The target is a luciferase-like domain-containing protein from Pseudomonadota.

Target sequence: MDIEIIFEPDLHPNEIAEIAVKPEKYGIRALWSSNYHQNWDAFISLVPAAQKTSKILLGPLAVSPFEMHPLKMANSILTLNELADGRAIIAVGGGGGTLGAMKYSCVKDSCPDYPI

Starting minibinder sequence: GKRIRIRVTLDGEEVTPSIPLIDLSELFIDAFLRNFVRKIRAYAAEVAAEEDEDLSEAARQRRLSDFVREALKDAKEGAKEEVEEEEAASQ

All structures and binding effects here are computed predictions, not measurements.

What does T9L+E26D+I29L do to the starting binder? Its strand residue Thr9 pairs backbone to backbone with target Asp2. In its first helix, Glu26 forms a salt bridge with target Lys22, which binder Ile29 also touches.

Prediction: Binding is expected to strengthen, and this candidate becomes the running best. The strand pairing slides, so Leu9 bonds to the backbone of target Glu4 and touches target Ile6. Asp26 meets target Lys22 without the salt bridge, and Leu29 adds target Ile19. Extra hydrophobic contact may help, but no single substitution can take the credit.

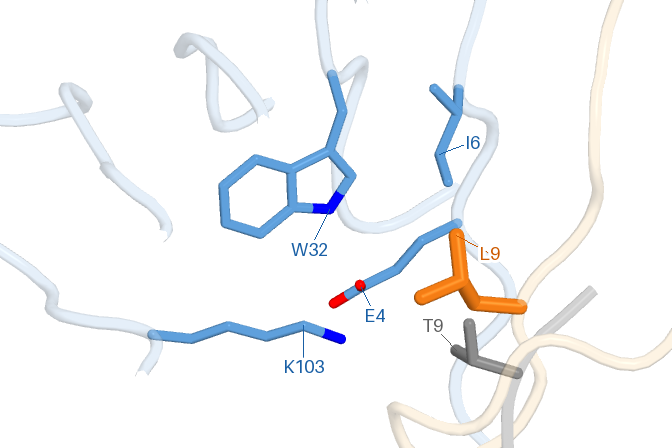
T9L near target Glu4, Ile6, Trp32 and Lys103, with the old side chain gray, the new one orange and target residues blue. Each close-up shows one of several predicted models, with close polar atoms joined by dashes; the discussion ignores those that don't recur across predictions.

How does V68K fare? Val68, in the binder's second helix, has no consistent contact with the target.

Prediction: Predicted affinity decreases sharply. Lys68 finds no partner either, and binder Leu10 and Leu29 lose target Ile3 and Ile19, respectively. The charge may disturb the binder's own packing.

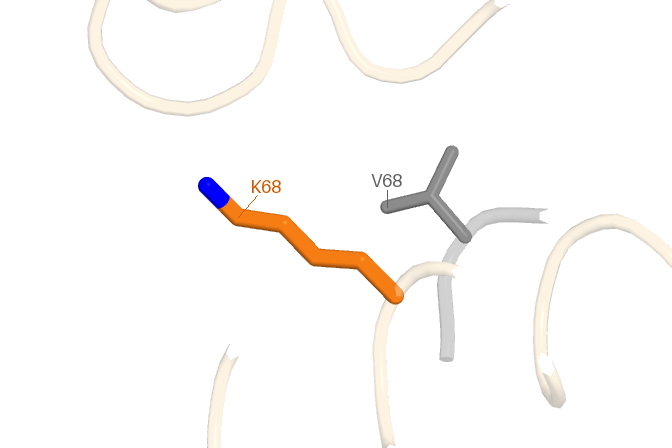
V68K, with no target residue close enough to draw.

What follows from R7L+V8S+L33W? On the binder strand, Arg7 pairs with target Ile6 and Val8 grazes target Ile3 and Glu4. First-helix Leu33 rests against target Lys22, Pro23 and Tyr26.

Prediction: Predicted binding is much weaker. Trp33 also reaches target Ile5, Ile19 and Ile28, but the binder shifts, Leu7 pairs with target Glu4, and binder Lys2 loses its salt bridge to target Glu15. Tryptophan may be too bulky, or serine may destabilize the strand.

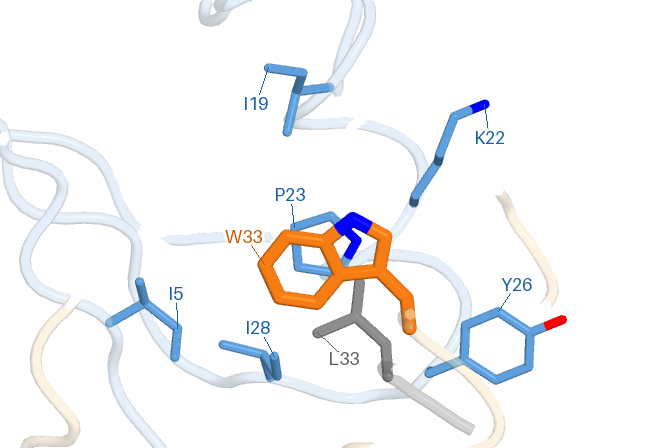
L33W among target Ile5, Ile19, Lys22, Pro23, Tyr26 and Ile28.

What about K2R+L10Q+R34E? Binder loop residue Lys2 touches target Leu11 and bridges to target Glu15, strand residue Leu10 covers target Met1 and Ile3, and helix residue Arg34 lies against target Tyr26.

Prediction: The combination is expected to reduce affinity. Arg2 keeps target Leu11 but loses the salt bridge, Gln10 disengages, and Glu34 stays on target Tyr26 as the binder moves. Either the lost charge pair or the lost hydrophobic contact could be responsible.

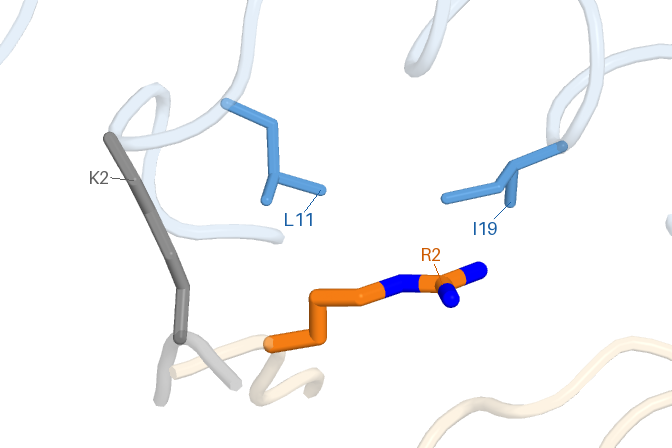
K2R with target Leu11 and Ile19.

How does D26L affect binding? Asp26, in the binder's first helix, sits against target Lys22.

Prediction: Predicted affinity decreases. Leu26 only brushes target Glu18, Ile19 and Lys22. An acidic side chain probably suits the neighboring lysine better than a hydrocarbon does.

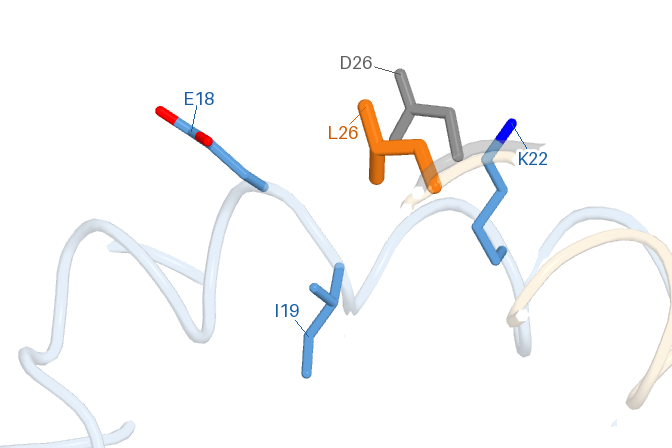
D26L beside target Glu18, Ile19 and Lys22.

What happens with L33F? Leu33, in the same helix, contacts target Lys22, Pro23 and Tyr26.

Prediction: The substitution is predicted to boost binding and joins the running best. Phe33 keeps target Lys22 and Pro23 and trades target Tyr26 for Ile5 and Ile28. Its ring seems to fill this hydrophobic pocket more deeply than leucine.

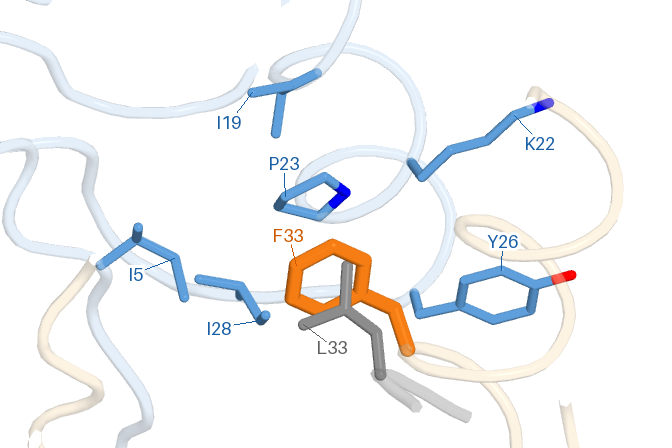
L33F among target Ile5, Ile19, Lys22, Pro23, Tyr26 and Ile28.

How does F33A+R41K+A44G compare? Along the binder's first helix, Phe33 occupies that pocket, Arg41 and Ala44 touch target Met1, and Arg41 also hydrogen-bonds to the backbone of target Tyr26.

Prediction: Predicted binding is far weaker. Ala33 reaches only target Lys22 and Tyr26, while Lys41 and Gly44 make no lasting contact. An emptied pocket, less cover for target Met1 and a helix loosened by glycine may all contribute.

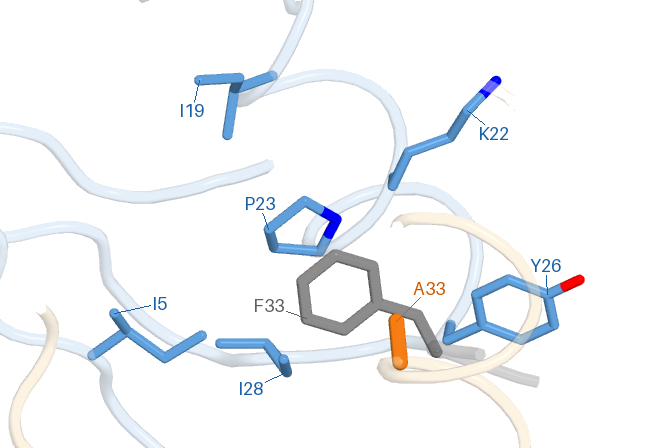
F33A with target Ile5, Ile19, Lys22, Pro23, Tyr26 and Ile28.

What does L9W do? In the model of the running best, strand residue Leu9 pairs with the backbone of target Asp2 and touches target Glu4.

Prediction: It is predicted to diminish binding. Trp9 pairs with target Glu4 instead and spreads over target Ile5 and Ile6, while binder Lys2 loses target Leu11. Accommodating the large ring may cost more than its contacts return.

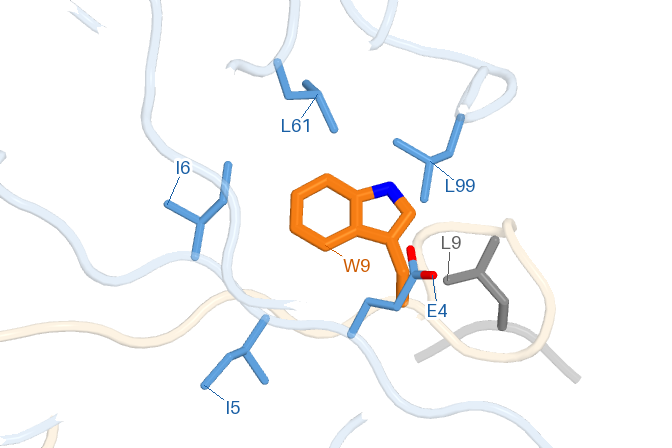
L9W near target Glu4, Ile5, Ile6, Leu61 and Leu99.

What is the effect of I4V+R5S+F36H? Binder strand residue Ile4 lies on target Ile5 and Phe7. Its neighbor Arg5 pairs with target Ile6, bridges to target Glu8 and hydrogen-bonds to target Ser34. First-helix Phe36 touches target Ile3.

Prediction: Predicted affinity falls steeply. Val4 meets target Phe7 and Pro9, Ser5 makes only a backbone bond to target Glu8, and His36 leaves target Ile3. Hydrophobic and charged contacts disappear together, so their shares cannot be separated.

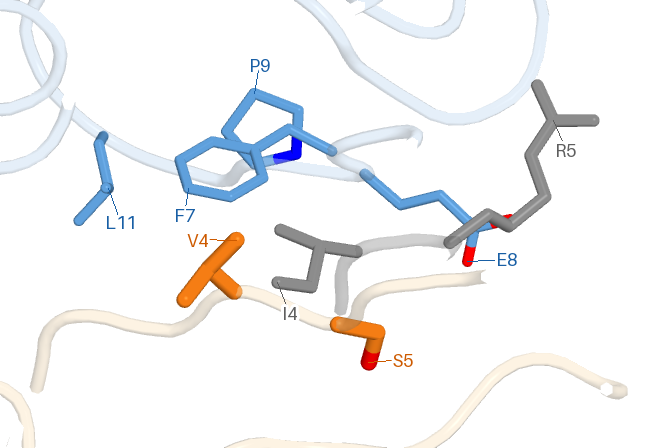
I4V and R5S with target Phe7, Glu8, Pro9 and Leu11.

How does L24M fare? Leu24, in a binder loop, leans on target Ile19.

Prediction: Predicted binding is weaker. Met24 keeps target Ile19 and adds target Glu15, so the contacts do not explain the decline.

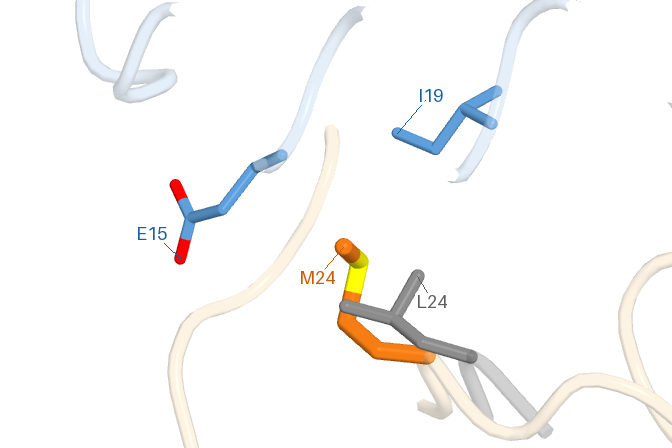
L24M beside target Glu15 and Ile19.

What comes of L9K+L21Y+F33E? Binder Leu9 lies along target Asp2 and Glu4, loop residue Leu21 touches target Leu11, and Phe33 sits in the target's hydrophobic pocket.

Prediction: This candidate is expected to reduce affinity greatly. Lys9 pairs with target Glu4, Tyr21 loses its contact, and Glu33 no longer reaches target Ile5 or Ile28. A charge at the pocket is a plausible cause, though it is not tested alone.

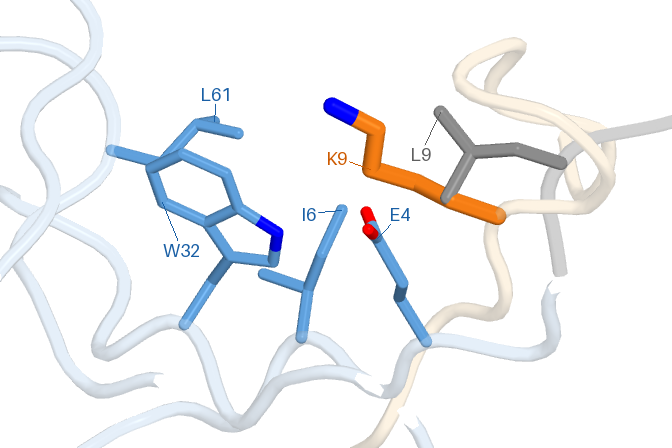
L9K near target Glu4, Ile6, Trp32 and Leu61.

What does R3Y do? Arg3, on the binder strand, only skims target Glu8.

Prediction: Predicted affinity is essentially unchanged, and the running best keeps Arg3. Tyr3 just grazes target Leu11, and binder Phe33 loses target Ile5. Neither side chain at position 3 appears to contribute much.

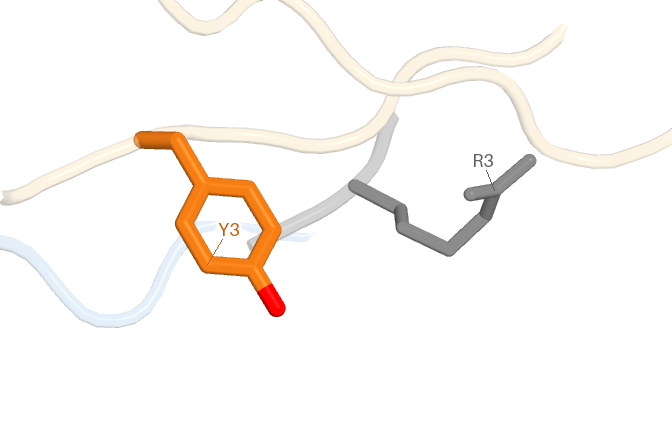
R3Y, with no target residue near enough to show.

How does L9A+R34I+F36R compare? Binder strand residue Leu9 contacts target Asp2 and Glu4, while helix residues Arg34 and Phe36 touch target Tyr26 and Ile3, respectively.

Prediction: Predicted binding is much weaker. The binder cannot be placed reliably, so its new contacts are unknown. Putting a charge against target Ile3 is one possible cause.

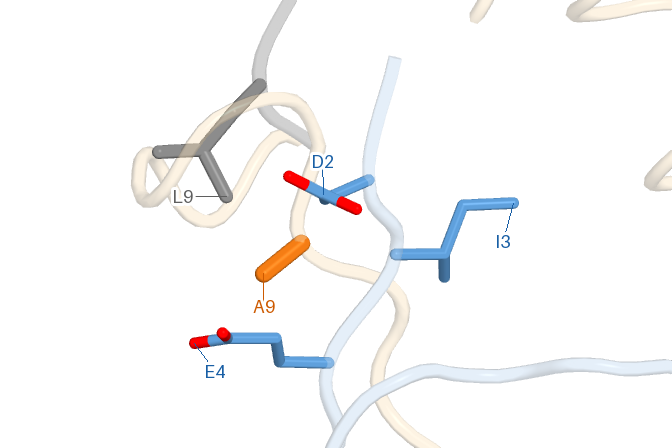
L9A overlaid on the earlier design's pose, with target Asp2, Ile3 and Glu4.

What about L10V+I22E+E53D? Binder strand residue Leu10 touches target Met1, whereas loop residues Ile22 and Glu53 have no regular target partner.

Prediction: Predicted affinity increases, and all three substitutions pass into the running best. Val10 still touches target Met1, and Glu22 and Asp53 remain unengaged, so the contacts leave the gain unexplained. Valine's preference for strands might play a part.

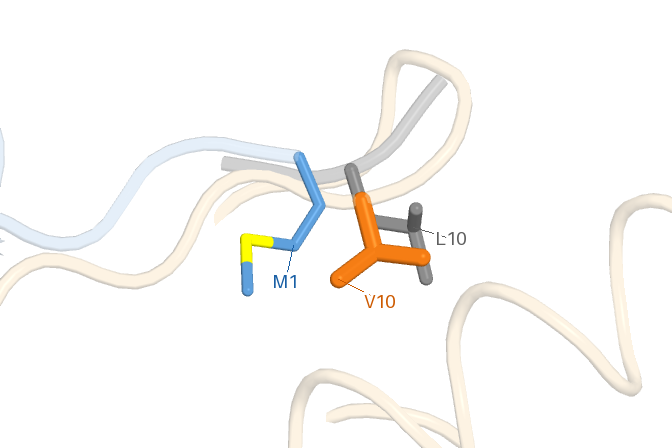
L10V beside target Met1.

What follows from I4P+L64K+F67I? Binder strand residue Ile4 rests on target Ile5 and Phe7. Second-helix Leu64 and Phe67 make no sustained target contact.

Prediction: The set is predicted to diminish binding severely. Pro4 touches only target Leu11, and the strand pairing slides as the binder moves. Proline lacks a backbone NH and may distort the strand, although the helix substitutions could also matter.

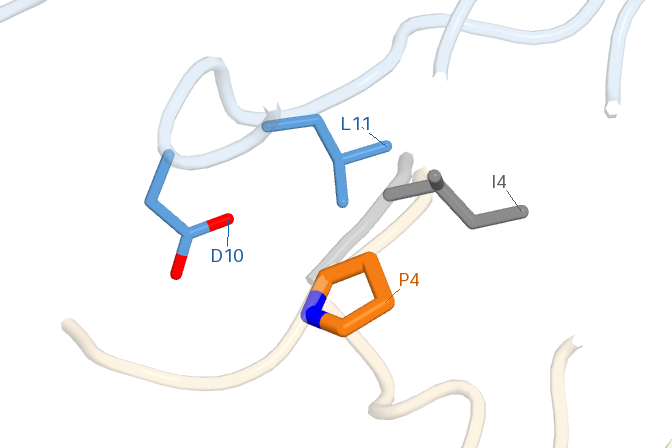
I4P near target Asp10 and Leu11.

How does L24I affect binding? Binder loop residue Leu24 contacts target Ile19.

Prediction: Predicted binding stays about the same, and Leu24 is retained. Ile24 makes the same contact, suggesting that either branched hydrophobic side chain serves.

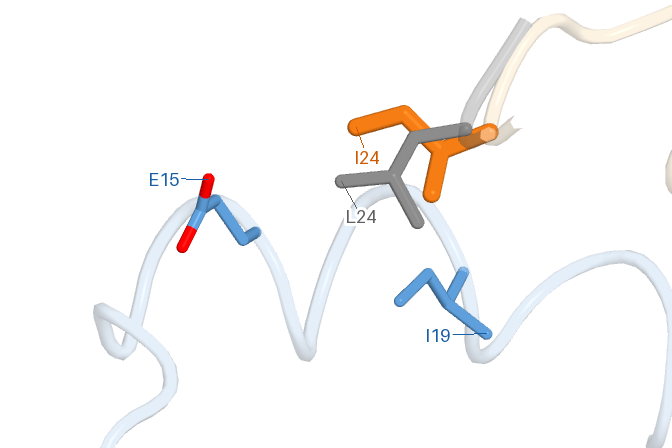
L24I beside target Glu15 and Ile19.

What happens with L9F? Binder Leu9 pairs through its backbone with target Asp2.

Prediction: Predicted affinity decreases. Phe9 pairs with target Glu4 and touches target Ile6 and Thr98, while the binder shifts and its Ile4 leaves target Ile5. As with tryptophan, an aromatic ring may fit poorly here. Altered pairing alone is an unlikely explanation, since it also accompanies the first candidate's gain.

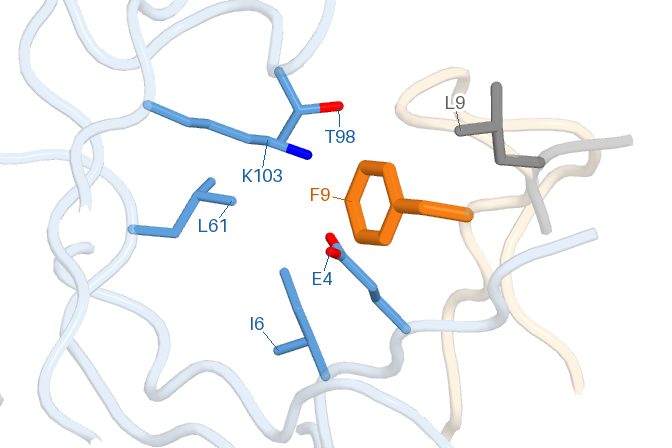
L9F near target Glu4, Ile6, Leu61, Thr98 and Lys103.

What does L64K do alone? In the running best, second-helix Leu64 has no consistent target contact.

Prediction: It is expected to reduce affinity. Lys64 lightly brushes target Met1, the binder repositions, and its Ile4 loses target Ile5. As at position 68, lysine may upset the binder's internal packing.

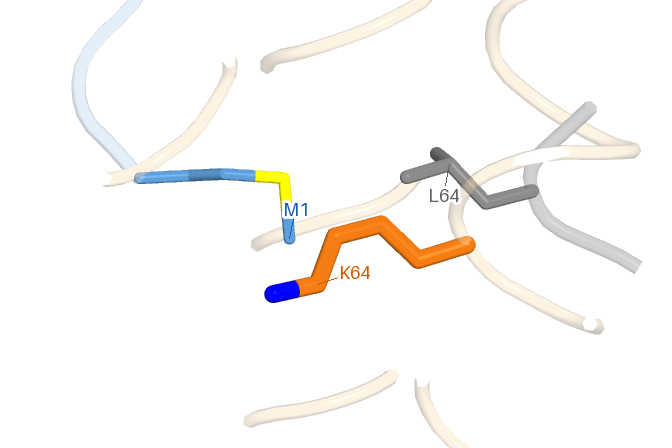
L64K near target Met1.

How does I4P+F67I+K73R fare? Binder Ile4 lies against target Ile5 and Phe7, while second-helix Phe67 and Lys73 do not steadily engage the target.

Prediction: Predicted binding is far weaker. Pro4 touches target Phe7 and Leu11 but loses target Ile5, and Ile67 and Arg73 stay unengaged. The binder shifts, and its Arg5 loses the salt bridge to target Glu8. Strand distortion is again plausible, but both proline candidates also carry F67I.

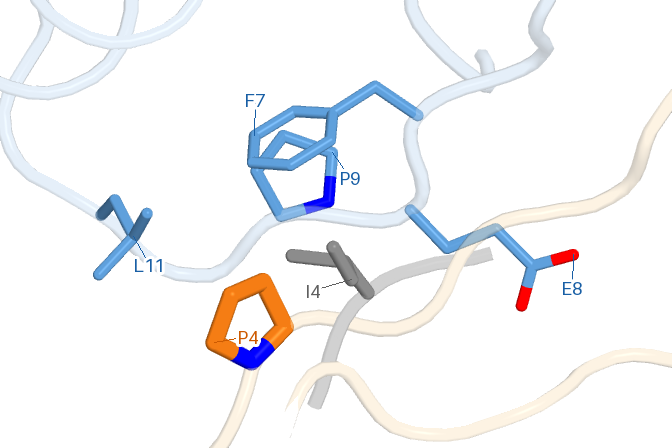
I4P with target Phe7, Glu8, Pro9 and Leu11.

The best design overall carries T9L+L10V+I22E+E26D+I29L+L33F+E53D. Its interface is modelled with confidence, and its predicted binding is far stronger than that of the starting design.

Final sequence: GKRIRIRVLVDGEEVTPSIPLEDLSDLFLDAFFRNFVRKIRAYAAEVAAEEDDDLSEAARQRRLSDFVREALKDAKEGAKEEVEEEEAASQ

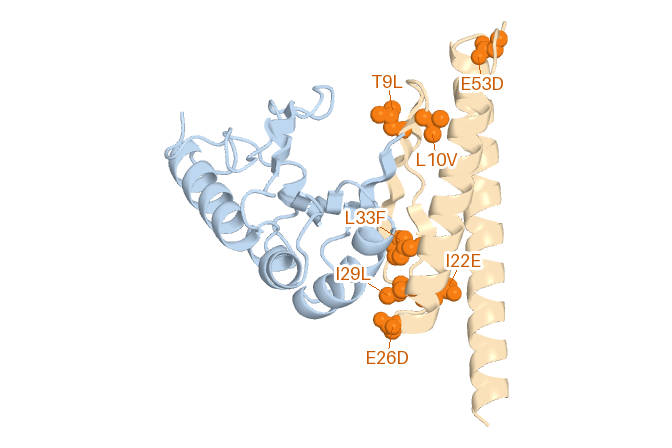
The final complex, with the target pale blue, the binder pale orange and side chains that differ from the start as orange spheres.

Against this target, the predictions favor a binder that pairs a strand with target Asp2, Glu4 and Ile6 and lays a helix over the adjacent hydrophobic surface. The clearest single gain is binder Phe33, in the pocket formed by target Ile5, Lys22, Pro23 and Ile28. Single substitutions also support an acidic residue at binder position 26 beside target Lys22, leucine or isoleucine at 24 against target Ile19, and leucine over an aromatic residue at 9.

Other preferences rest on modelled contacts and combined substitutions. Hydrophobic side chains suit binder position 4 against target Ile5 and Phe7, position 29 against target Ile19, and positions 10, 36, 37, 40 and 44 over target Met1 and Ile3. Binder Lys2, Arg5 and Arg7 complement target Glu15, Glu8 and Glu4, while binder Asp30, never varied, bridges to target Lys22 and Lys25.

The predictions disfavor lysine at binder positions 64 and 68, even though these have little direct contact with the target. Less certainly, they argue against proline at 4, alanine, glutamate or tryptophan at 33, and polar or charged replacements at 10 and 36.